# Fitting a nanobody to a charged helical surface

How does a protein grip a helical surface where charged side chains crowd around a few greasy ones? Covering nonpolar groups is generally favorable, but covering a charge costs it its water, and something must compensate. Our target, a WXG100 family type VII secretion target from Verrucomicrobiota, poses this problem with glutamates and arginines set among tryptophan, leucine and valine. The binder is a 124-residue nanobody.

Target sequence: MSLAGQRSRIVGLTRELASHWERTRESWRDAQAQEFERKYLEEIHSGVSAAIAAMDQIDKQISKLRNDCG

Starting nanobody: QVQLQESGGGLVQAGGSLRLSCAASEHTRRFYDMGWFRQAPGKEREFVAAIFWSSGRTYYADSVKGRFTISRDNAKRTQYLQMSSLKPEDTAVYYCAAVRTFGLLYAGEGYDYWGQGTQVTVSS

Predicted structure:
């Protein structure tokens, strides 16, 4: 699977996780739910976002190498 | 569905300040992660800043750290981008973006709702 394909899969899985959490929060709204969101889910999304940024930077570097090796 | 409306753009001299606003219209109250992106002529759209709804934690592009501050007023359903020490390189159309929960911070495809944009022009 290409790097672009792996990026797309990660984006999709992250959006599925967000969707499941949204449904859970409709019935679980106490302080423990808020702590779970802050402590775990925000950290997961922050980490995924950093990984996506790194993948994008790698793609740019590969594209530059291919153009320079003309 | 949420509708986003940016305001506060304009012309400003280098070193000046502007405050952009993004008002969200929605029938029901929902939590939204919010972000700002910008696009200069001939360039790709780039990330500027983001704020998580739950924690209020903020993230910034390296090029704007220390100069821009994202914030929100939940009672007014409005987020703000305070821009200070503006440079000609900050000239762009600035877009407000939103997603219900868990945006992808830096990546625009993590946001479902977008404003139409507001022009910021910084003259030398």
């Amino acid at each position: 699977m290409s790097l672009a394909g792996q990026r797309s899969r990660i984006v999709g899985l992250t959006r599925e996780l967000a969707s499941h959490w949204e449904r859970t929060r409709e019935s679980w709204r106490d302080a423990q739910a808020q702590e779970f969101e802050r402590k775990y889910l925000e950290e997961i999304h922050s980490g995924v976002s950093a990984a996506i940024a790194a993948m994008d930077q790698i793609d740019k570097q590969i594209s530059k190498l291919r153009n320079d090796c003309g | 569905q949420v509708q986003l409306q940016e305001s506060g753009g304009g012309l400003v001299q280098a070193g000046g300040s502007l405050r952009l606003s993004c008002a969200a219209s929605e029938h029901t109250r929902r939590f939204y992660d919010m972000g700002w992106f910008r696009q200069a002529p001939g360039k790709e759209r780039e990330f500027v800043a983001a704020i998580f709804w739950s924690s209020g934690r903020t993230y910034y592009a390296d090029s704007v750290k220390g100069r821009f501050t994202i914030s929100r007023d939940n009672a007014k359903r409005t987020q703000y981008l305070q821009m200070s020490s503006l440079k000609p390189e900050d000239t762009a159309v600035y877009y407000c973006a939103a997603v219900r929960t868990f945006g992808l911070l830096y990546a625009g495809e993590g946001y479902d709702y977008w404003g139409q944009g507001t022009q910021v022009t910084v003259s030398s």

All structures and binding effects here are computed estimates, and none has been checked by experiment. Residues are numbered sequentially along each chain, not by an antibody scheme. Edits always refer to the nanobody, and each variant is built on and compared with the working design, the best one so far.

## CDR2 and the target's glutamates

How does S54N/S55D/Y59M change binding to the target?

Prediction: It erodes binding severely. In the starting design, S54 hydrogen-bonds to target E37, S55 hydrogen-bonds to target E42, and Y59 rests on target S46. The variant has no reliable placement. An aspartate beside E42 plausibly causes repulsion, but three simultaneous edits leave the blame unassigned.

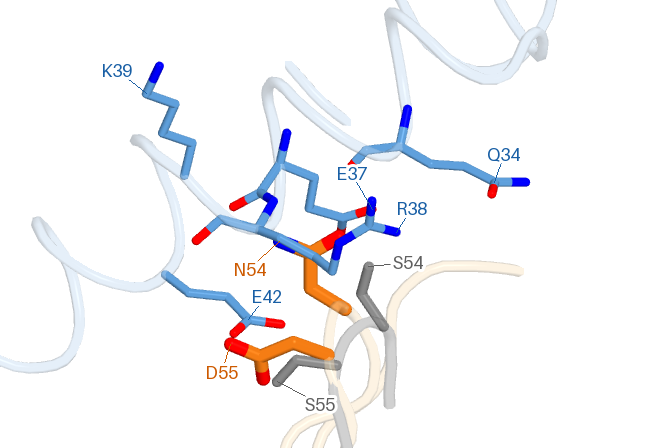
S54N and S55D, laid onto the earlier design's pose near target E37, R38 and E42, with old side chains gray, new ones orange and target residues blue. Dashes in these pictures mark polar contacts in a single prediction; the text counts only contacts that most of the models share.

Is S54T worth synthesizing if the goal is tighter binding?

Prediction: Probably not; binding looks unchanged. Threonine keeps serine's hydroxyl, and with it the hydrogen bond and packing against target E37. Its extra methyl group brings no apparent benefit.

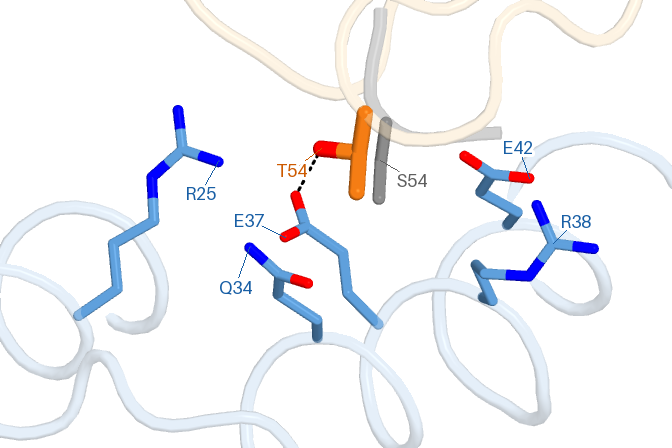
S54T beside target Q34, E37 and R38.

Is S55G likely to make the binder stickier?

Prediction: No, likely less sticky. S55 lies against target R38 and hydrogen-bonds to target E42 through both backbone and side chain. Glycine removes the hydroxyl and loosens the backbone, either of which could explain why the pose becomes uncertain.

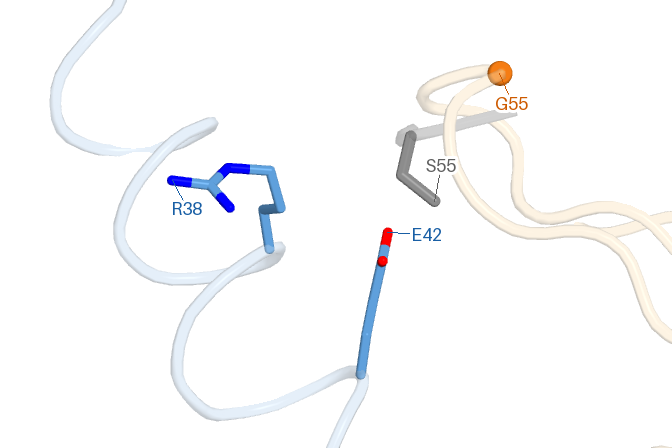
S55G with target R38 and E42.

## CDR3 along the helices

What does L104R do to binding?

Prediction: It weakens binding. L104 nestles against target V11, T14 and I52, while its backbone hydrogen-bonds to target S49. With arginine, no dependable pose emerges. This largely nonpolar patch probably cannot compensate for burying a charge.

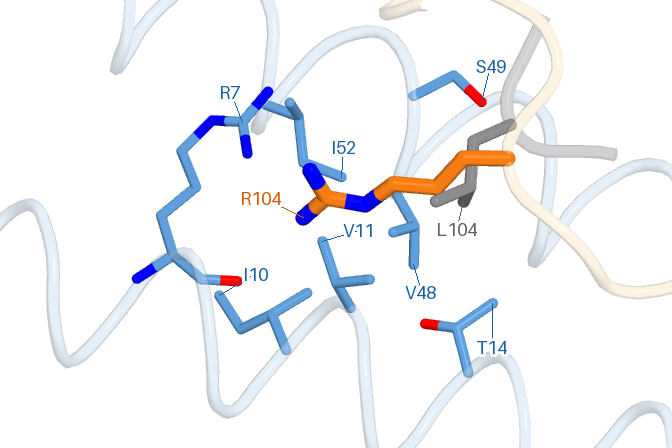
L104R, laid onto the earlier design's pose among target V11, T14, V48 and I52.

Would Y106L be worth making for a tighter grip?

Prediction: No, it probably binds worse. Y106 covers target S49 and A50, and the leucine variant cannot be placed with confidence. Such small residues leave a shallow surface, which may suit a flat ring better than a branched chain.

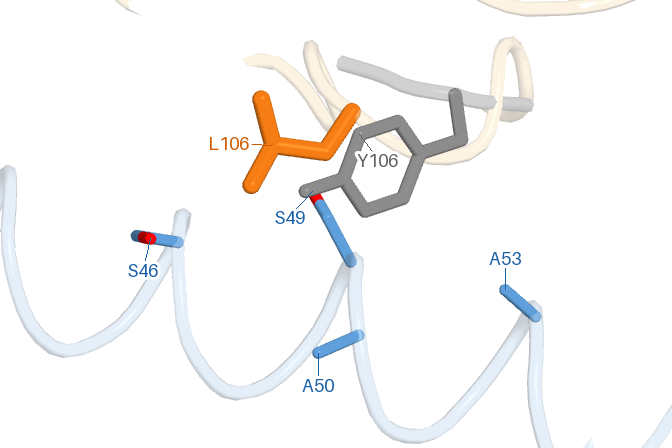
Y106L near target S46, S49, A50 and A53.

Should we expect F52K/G103S/E109Q to be stickier?

Prediction: No, likely far less sticky. F52 in CDR2 leans on target E42, G103 grazes target H45 and S49, and E109 forms a salt bridge with target R7. The edits remove a ring, enlarge a glycine and neutralize a paired charge. The variant lacks a convincing pose, and we cannot say which edit matters most.

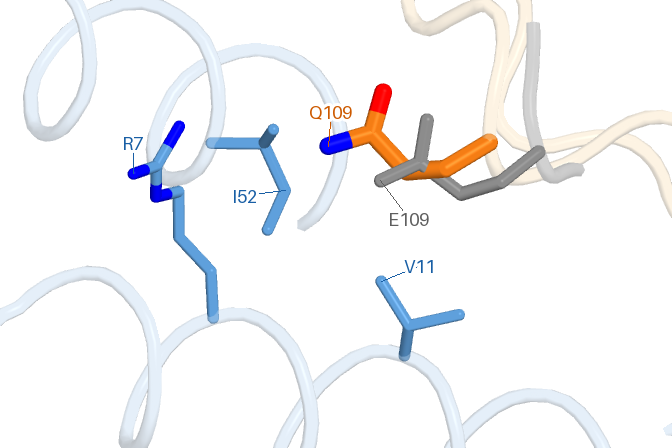
E109Q near target R7, V11 and I52.

How does A107T affect binding?

Prediction: It boosts binding. Alanine and threonine alike only brush target R7, so the contacts do not explain the gain. A side chain branched close to the backbone might steady the loop, though that is conjecture. A107T enters the working design.

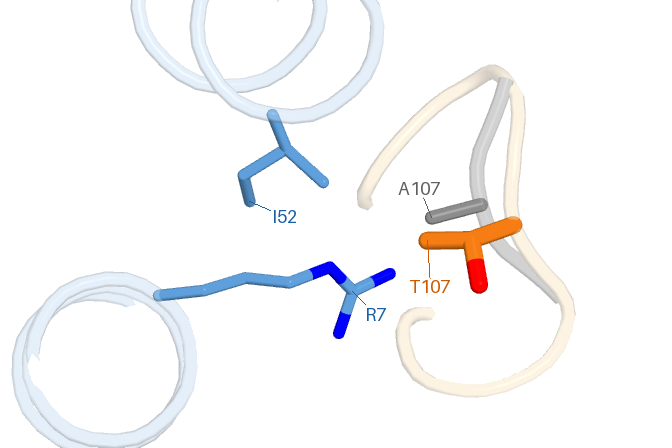
A107T beside target R7 and I52.

Does F102L/G103L/L104R merit synthesis as a tighter binder?

Prediction: No, it probably binds much worse. F102 reaches across target W21, E37, L41, E42 and H45, G103 sits lightly by target H45 and S49, and L104 now rests on target V11 and T14. The variant finds no trustworthy pose. L104R is already unfavorable alone, and losing the ring or crowding the glycine's position may compound the damage.

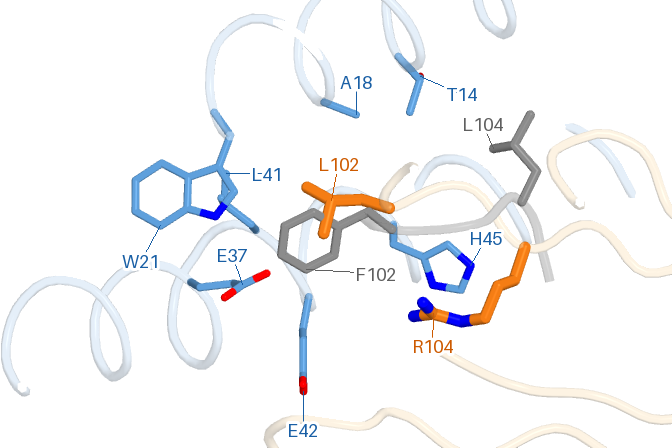
F102L and L104R with target T14, W21, L41 and H45.

Will L104P/L105R/E109D make the nanobody stickier?

Prediction: No, likely less sticky. P104 touches target V11 and I52, R105 adds hydrogen bonds to target H45 and S46, and D109 preserves the salt bridge with target R7. That sounds attractive, yet F102 loses target W21 and E37, and S55 loses its backbone hydrogen bond to target E42. The new bonds seem not to repay what is disturbed elsewhere.

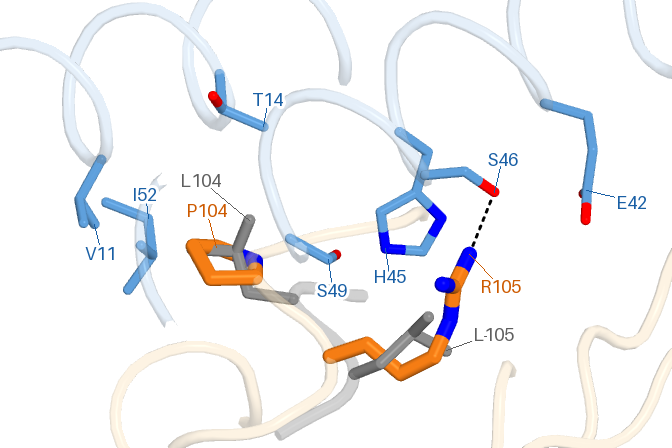
L104P and L105R among target V11, H45, S46, S49 and I52.

What happens to binding with R100V/Y106F/Y111F?

Prediction: It stays about as it is. V100 gives up the arginine's salt bridge with target E22, F106 covers target A50 as well as S49, and F111 loses a faint contact with target R15. Elsewhere, nanobody E44 pairs with target K60, while F102 trades target W21, E37 and L41 for T14. Gains and losses may cancel, so none of the edits is shown to be neutral alone.

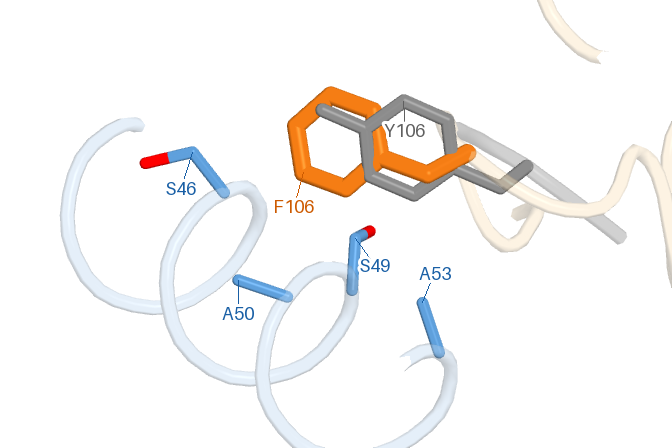
Y106F over target S46, S49, A50 and A53.

## Around the rim of the interface

If we want tighter binding, is S54L worth making?

Prediction: Probably not; binding looks much the same. In the current working design, S54 only skims target E37, R38 and E42. Leucine settles against target Q34, E37 and R38 without a net gain. Since threonine is also tolerated, this position seems permissive, and more contact need not mean a better design.

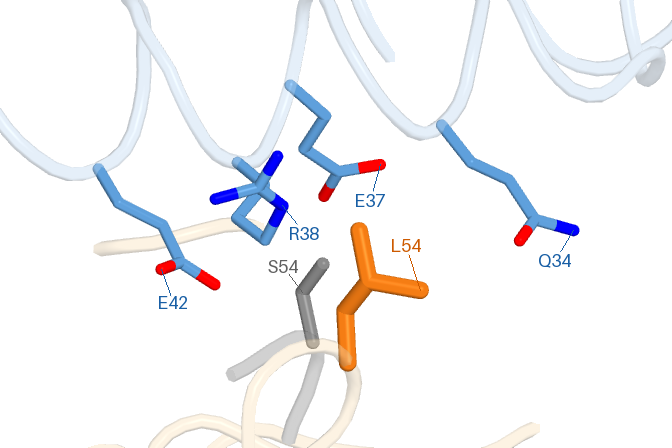
S54L against target Q34, E37 and R38.

Is R29D likely to add stickiness?

Prediction: No, it likely changes little. Neither arginine nor aspartate at this CDR1 position keeps a steady contact with the target. Even a charge reversal can apparently pass unnoticed when the side chain has no partner.

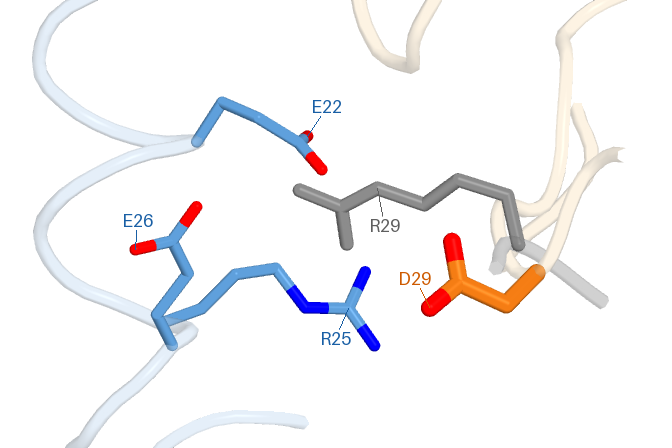
R29D with target E22, R25 and E26.

How does binding respond to L104I/G110R/D112R?

Prediction: It erodes. I104 shifts from target V11 and T14 to S49 and I52. R110 brings a positive charge close to target R15, and R112 abandons the aspartate's salt bridge with that same residue. F102 also slips off target W21, E37 and E42. Repulsion near R15 is a reasonable suspect, though these edits are not tested separately.

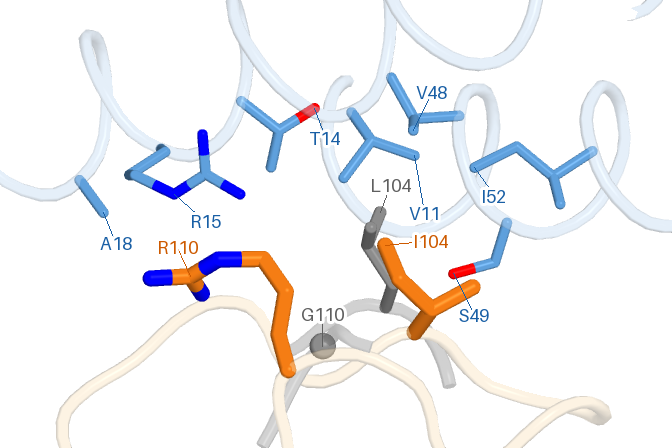
L104I and G110R with target V11, R15, S49 and I52.

Is Y111D a good candidate to synthesize for higher affinity?

Prediction: No, it probably binds far worse. Y111 makes only glancing contact with target R15, yet the aspartate variant has no credible pose. So slight a contact cannot account for the loss. The ring may instead support CDR3's own shape, which would fit phenylalanine being tolerated here alongside other edits.

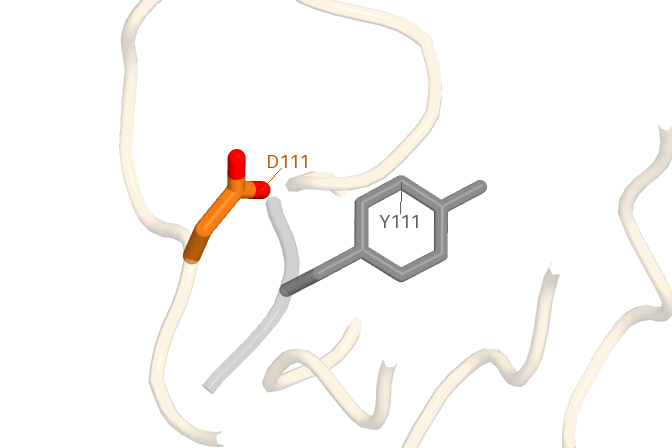
Y111D, with no target residue close enough to be drawn.

## Aromatic side chains and their neighbors

Does Y106R make the binder stickier?

Prediction: No, likely much less sticky. Y106 lies on target S49, and arginine leaves the pose unresolved. The small, neutral residues here offer no countercharge. With leucine also unfavorable and phenylalanine tolerated in combination, the likely preference is for an aromatic ring.

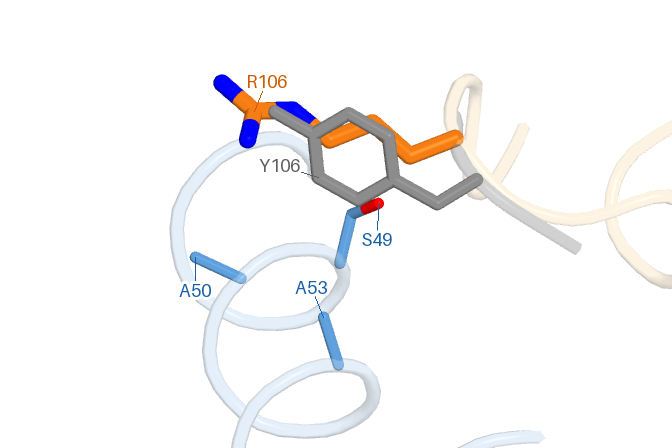
Y106R near target S49, A50 and A53.

How does D33N/F102Y/Y106F change binding?

Prediction: It boosts binding greatly. Y102 keeps the ring's contacts with target W21, E37, L41, E42 and H45, and adds a hydrogen bond to E37. F106 extends from target S49 onto A50, while position 33 in CDR1 has no steady target contact before or after. Nearby, T101 gains a hydrogen bond to the backbone of target A18 and L104 reaches target V48, although D112 loses its salt bridge with target R15.

Tyrosine makes chemical sense at 102, offering a ring to the nonpolar residues and a hydroxyl to the glutamate. Still, no variant isolates its effect, so the credit belongs to the set. All three edits join A107T in the working design.

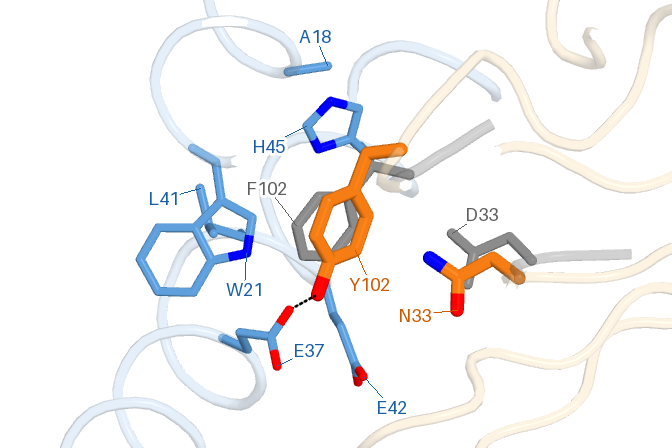
F102Y and D33N, with target W21, E37, L41, E42 and H45.

Would Y59L repay synthesis if tighter binding is the aim?

Prediction: No, it probably binds much worse. Y59 in CDR2 rests on target S46, and with leucine the nanobody cannot be positioned reliably. That one contact hardly explains so large a loss. The ring may also brace neighboring loops, an idea consistent with the poor showing of the earlier variant containing Y59M.

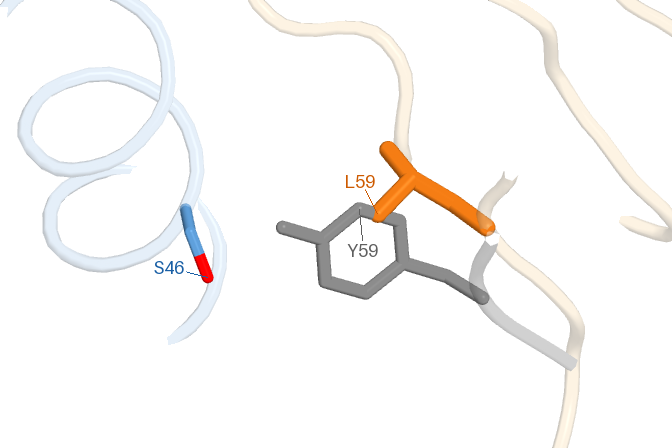
Y59L beside target S46.

Is R30Y/G103R/L104G likely to stick more tightly?

Prediction: No, likely far less tightly. Y30 exchanges a salt bridge with target E22 for packing on target R25 and E37 and a hydrogen bond to E37. R103 finds no steady partner, and G104 gives up the leucine's contacts with target V48 and I52. Nanobody Y32 gains contacts, but Y102 leaves target W21, and S55 and T101 each lose a hydrogen bond. The new CDR1 contacts appear to be a poor trade for the weakened CDR3 fit.

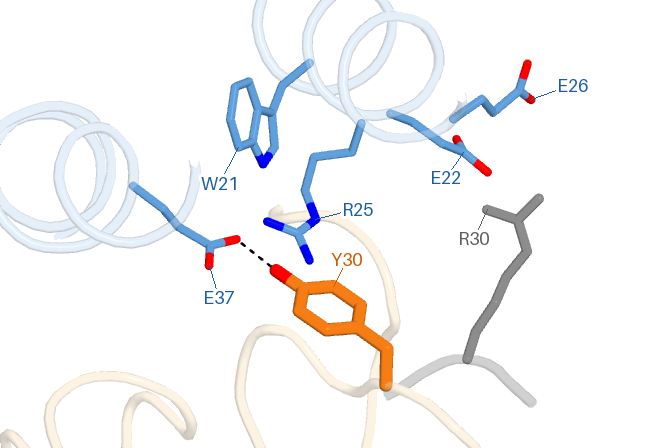
R30Y near target W21, E22, R25 and E37.

## What this target wants

The best design overall carries D33N/F102Y/Y106F/A107T. It is predicted to bind far better than the starting nanobody, with moderate confidence in the modeled interface.

Final sequence: QVQLQESGGGLVQAGGSLRLSCAASEHTRRFYNMGWFRQAPGKEREFVAAIFWSSGRTYYADSVKGRFTISRDNAKRTQYLQMSSLKPEDTAVYYCAAVRTYGLLFTGEGYDYWGQGTQVTVSS

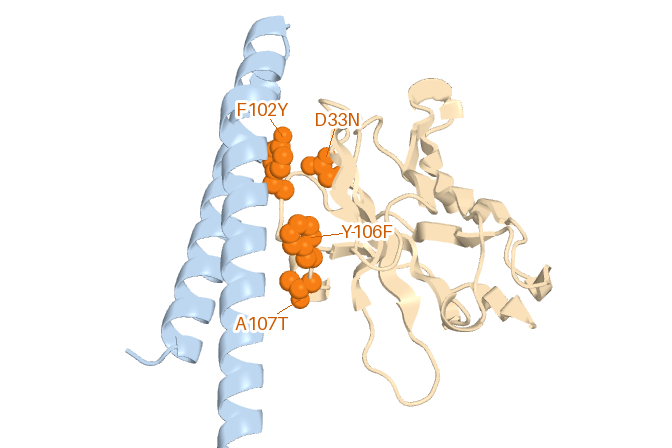
The whole final complex, with the target pale blue, the binder pale orange and side chains that differ from the start as orange spheres.

The predictions favor a CDR3 that lays rings and nonpolar side chains along the target's helices. Position 102 makes the broadest contact, with tyrosine spanning target W21, L41 and H45 while bonding to E37. Leucine at 104 suits target V48 and I52, leucine at 105 rests on target S46 and S49, and an aromatic ring at 106 suits target S49 and A50. Threonine is favored over alanine at 107, for reasons the contacts leave open.

Around this center, the favored design gives the target's charges polar partners. S55 bonds to target E42, R57 pairs with target E42 and E43, R30 and R100 pair with target E22, and E109 pairs with target R7. Of these, only S55 is tested alone. Positions 29 and 54 appear to allow some freedom.

The predictions argue against arginine at 104 or 106, against removing the serine side chain at 55, and against giving up the rings at 59 and 111, however modest their contacts look. More tentatively, since the evidence comes from combined edits, they favor keeping glycine at 103, keeping added positive charge away from target R15, and avoiding changes that pull the ring at 102 off target W21.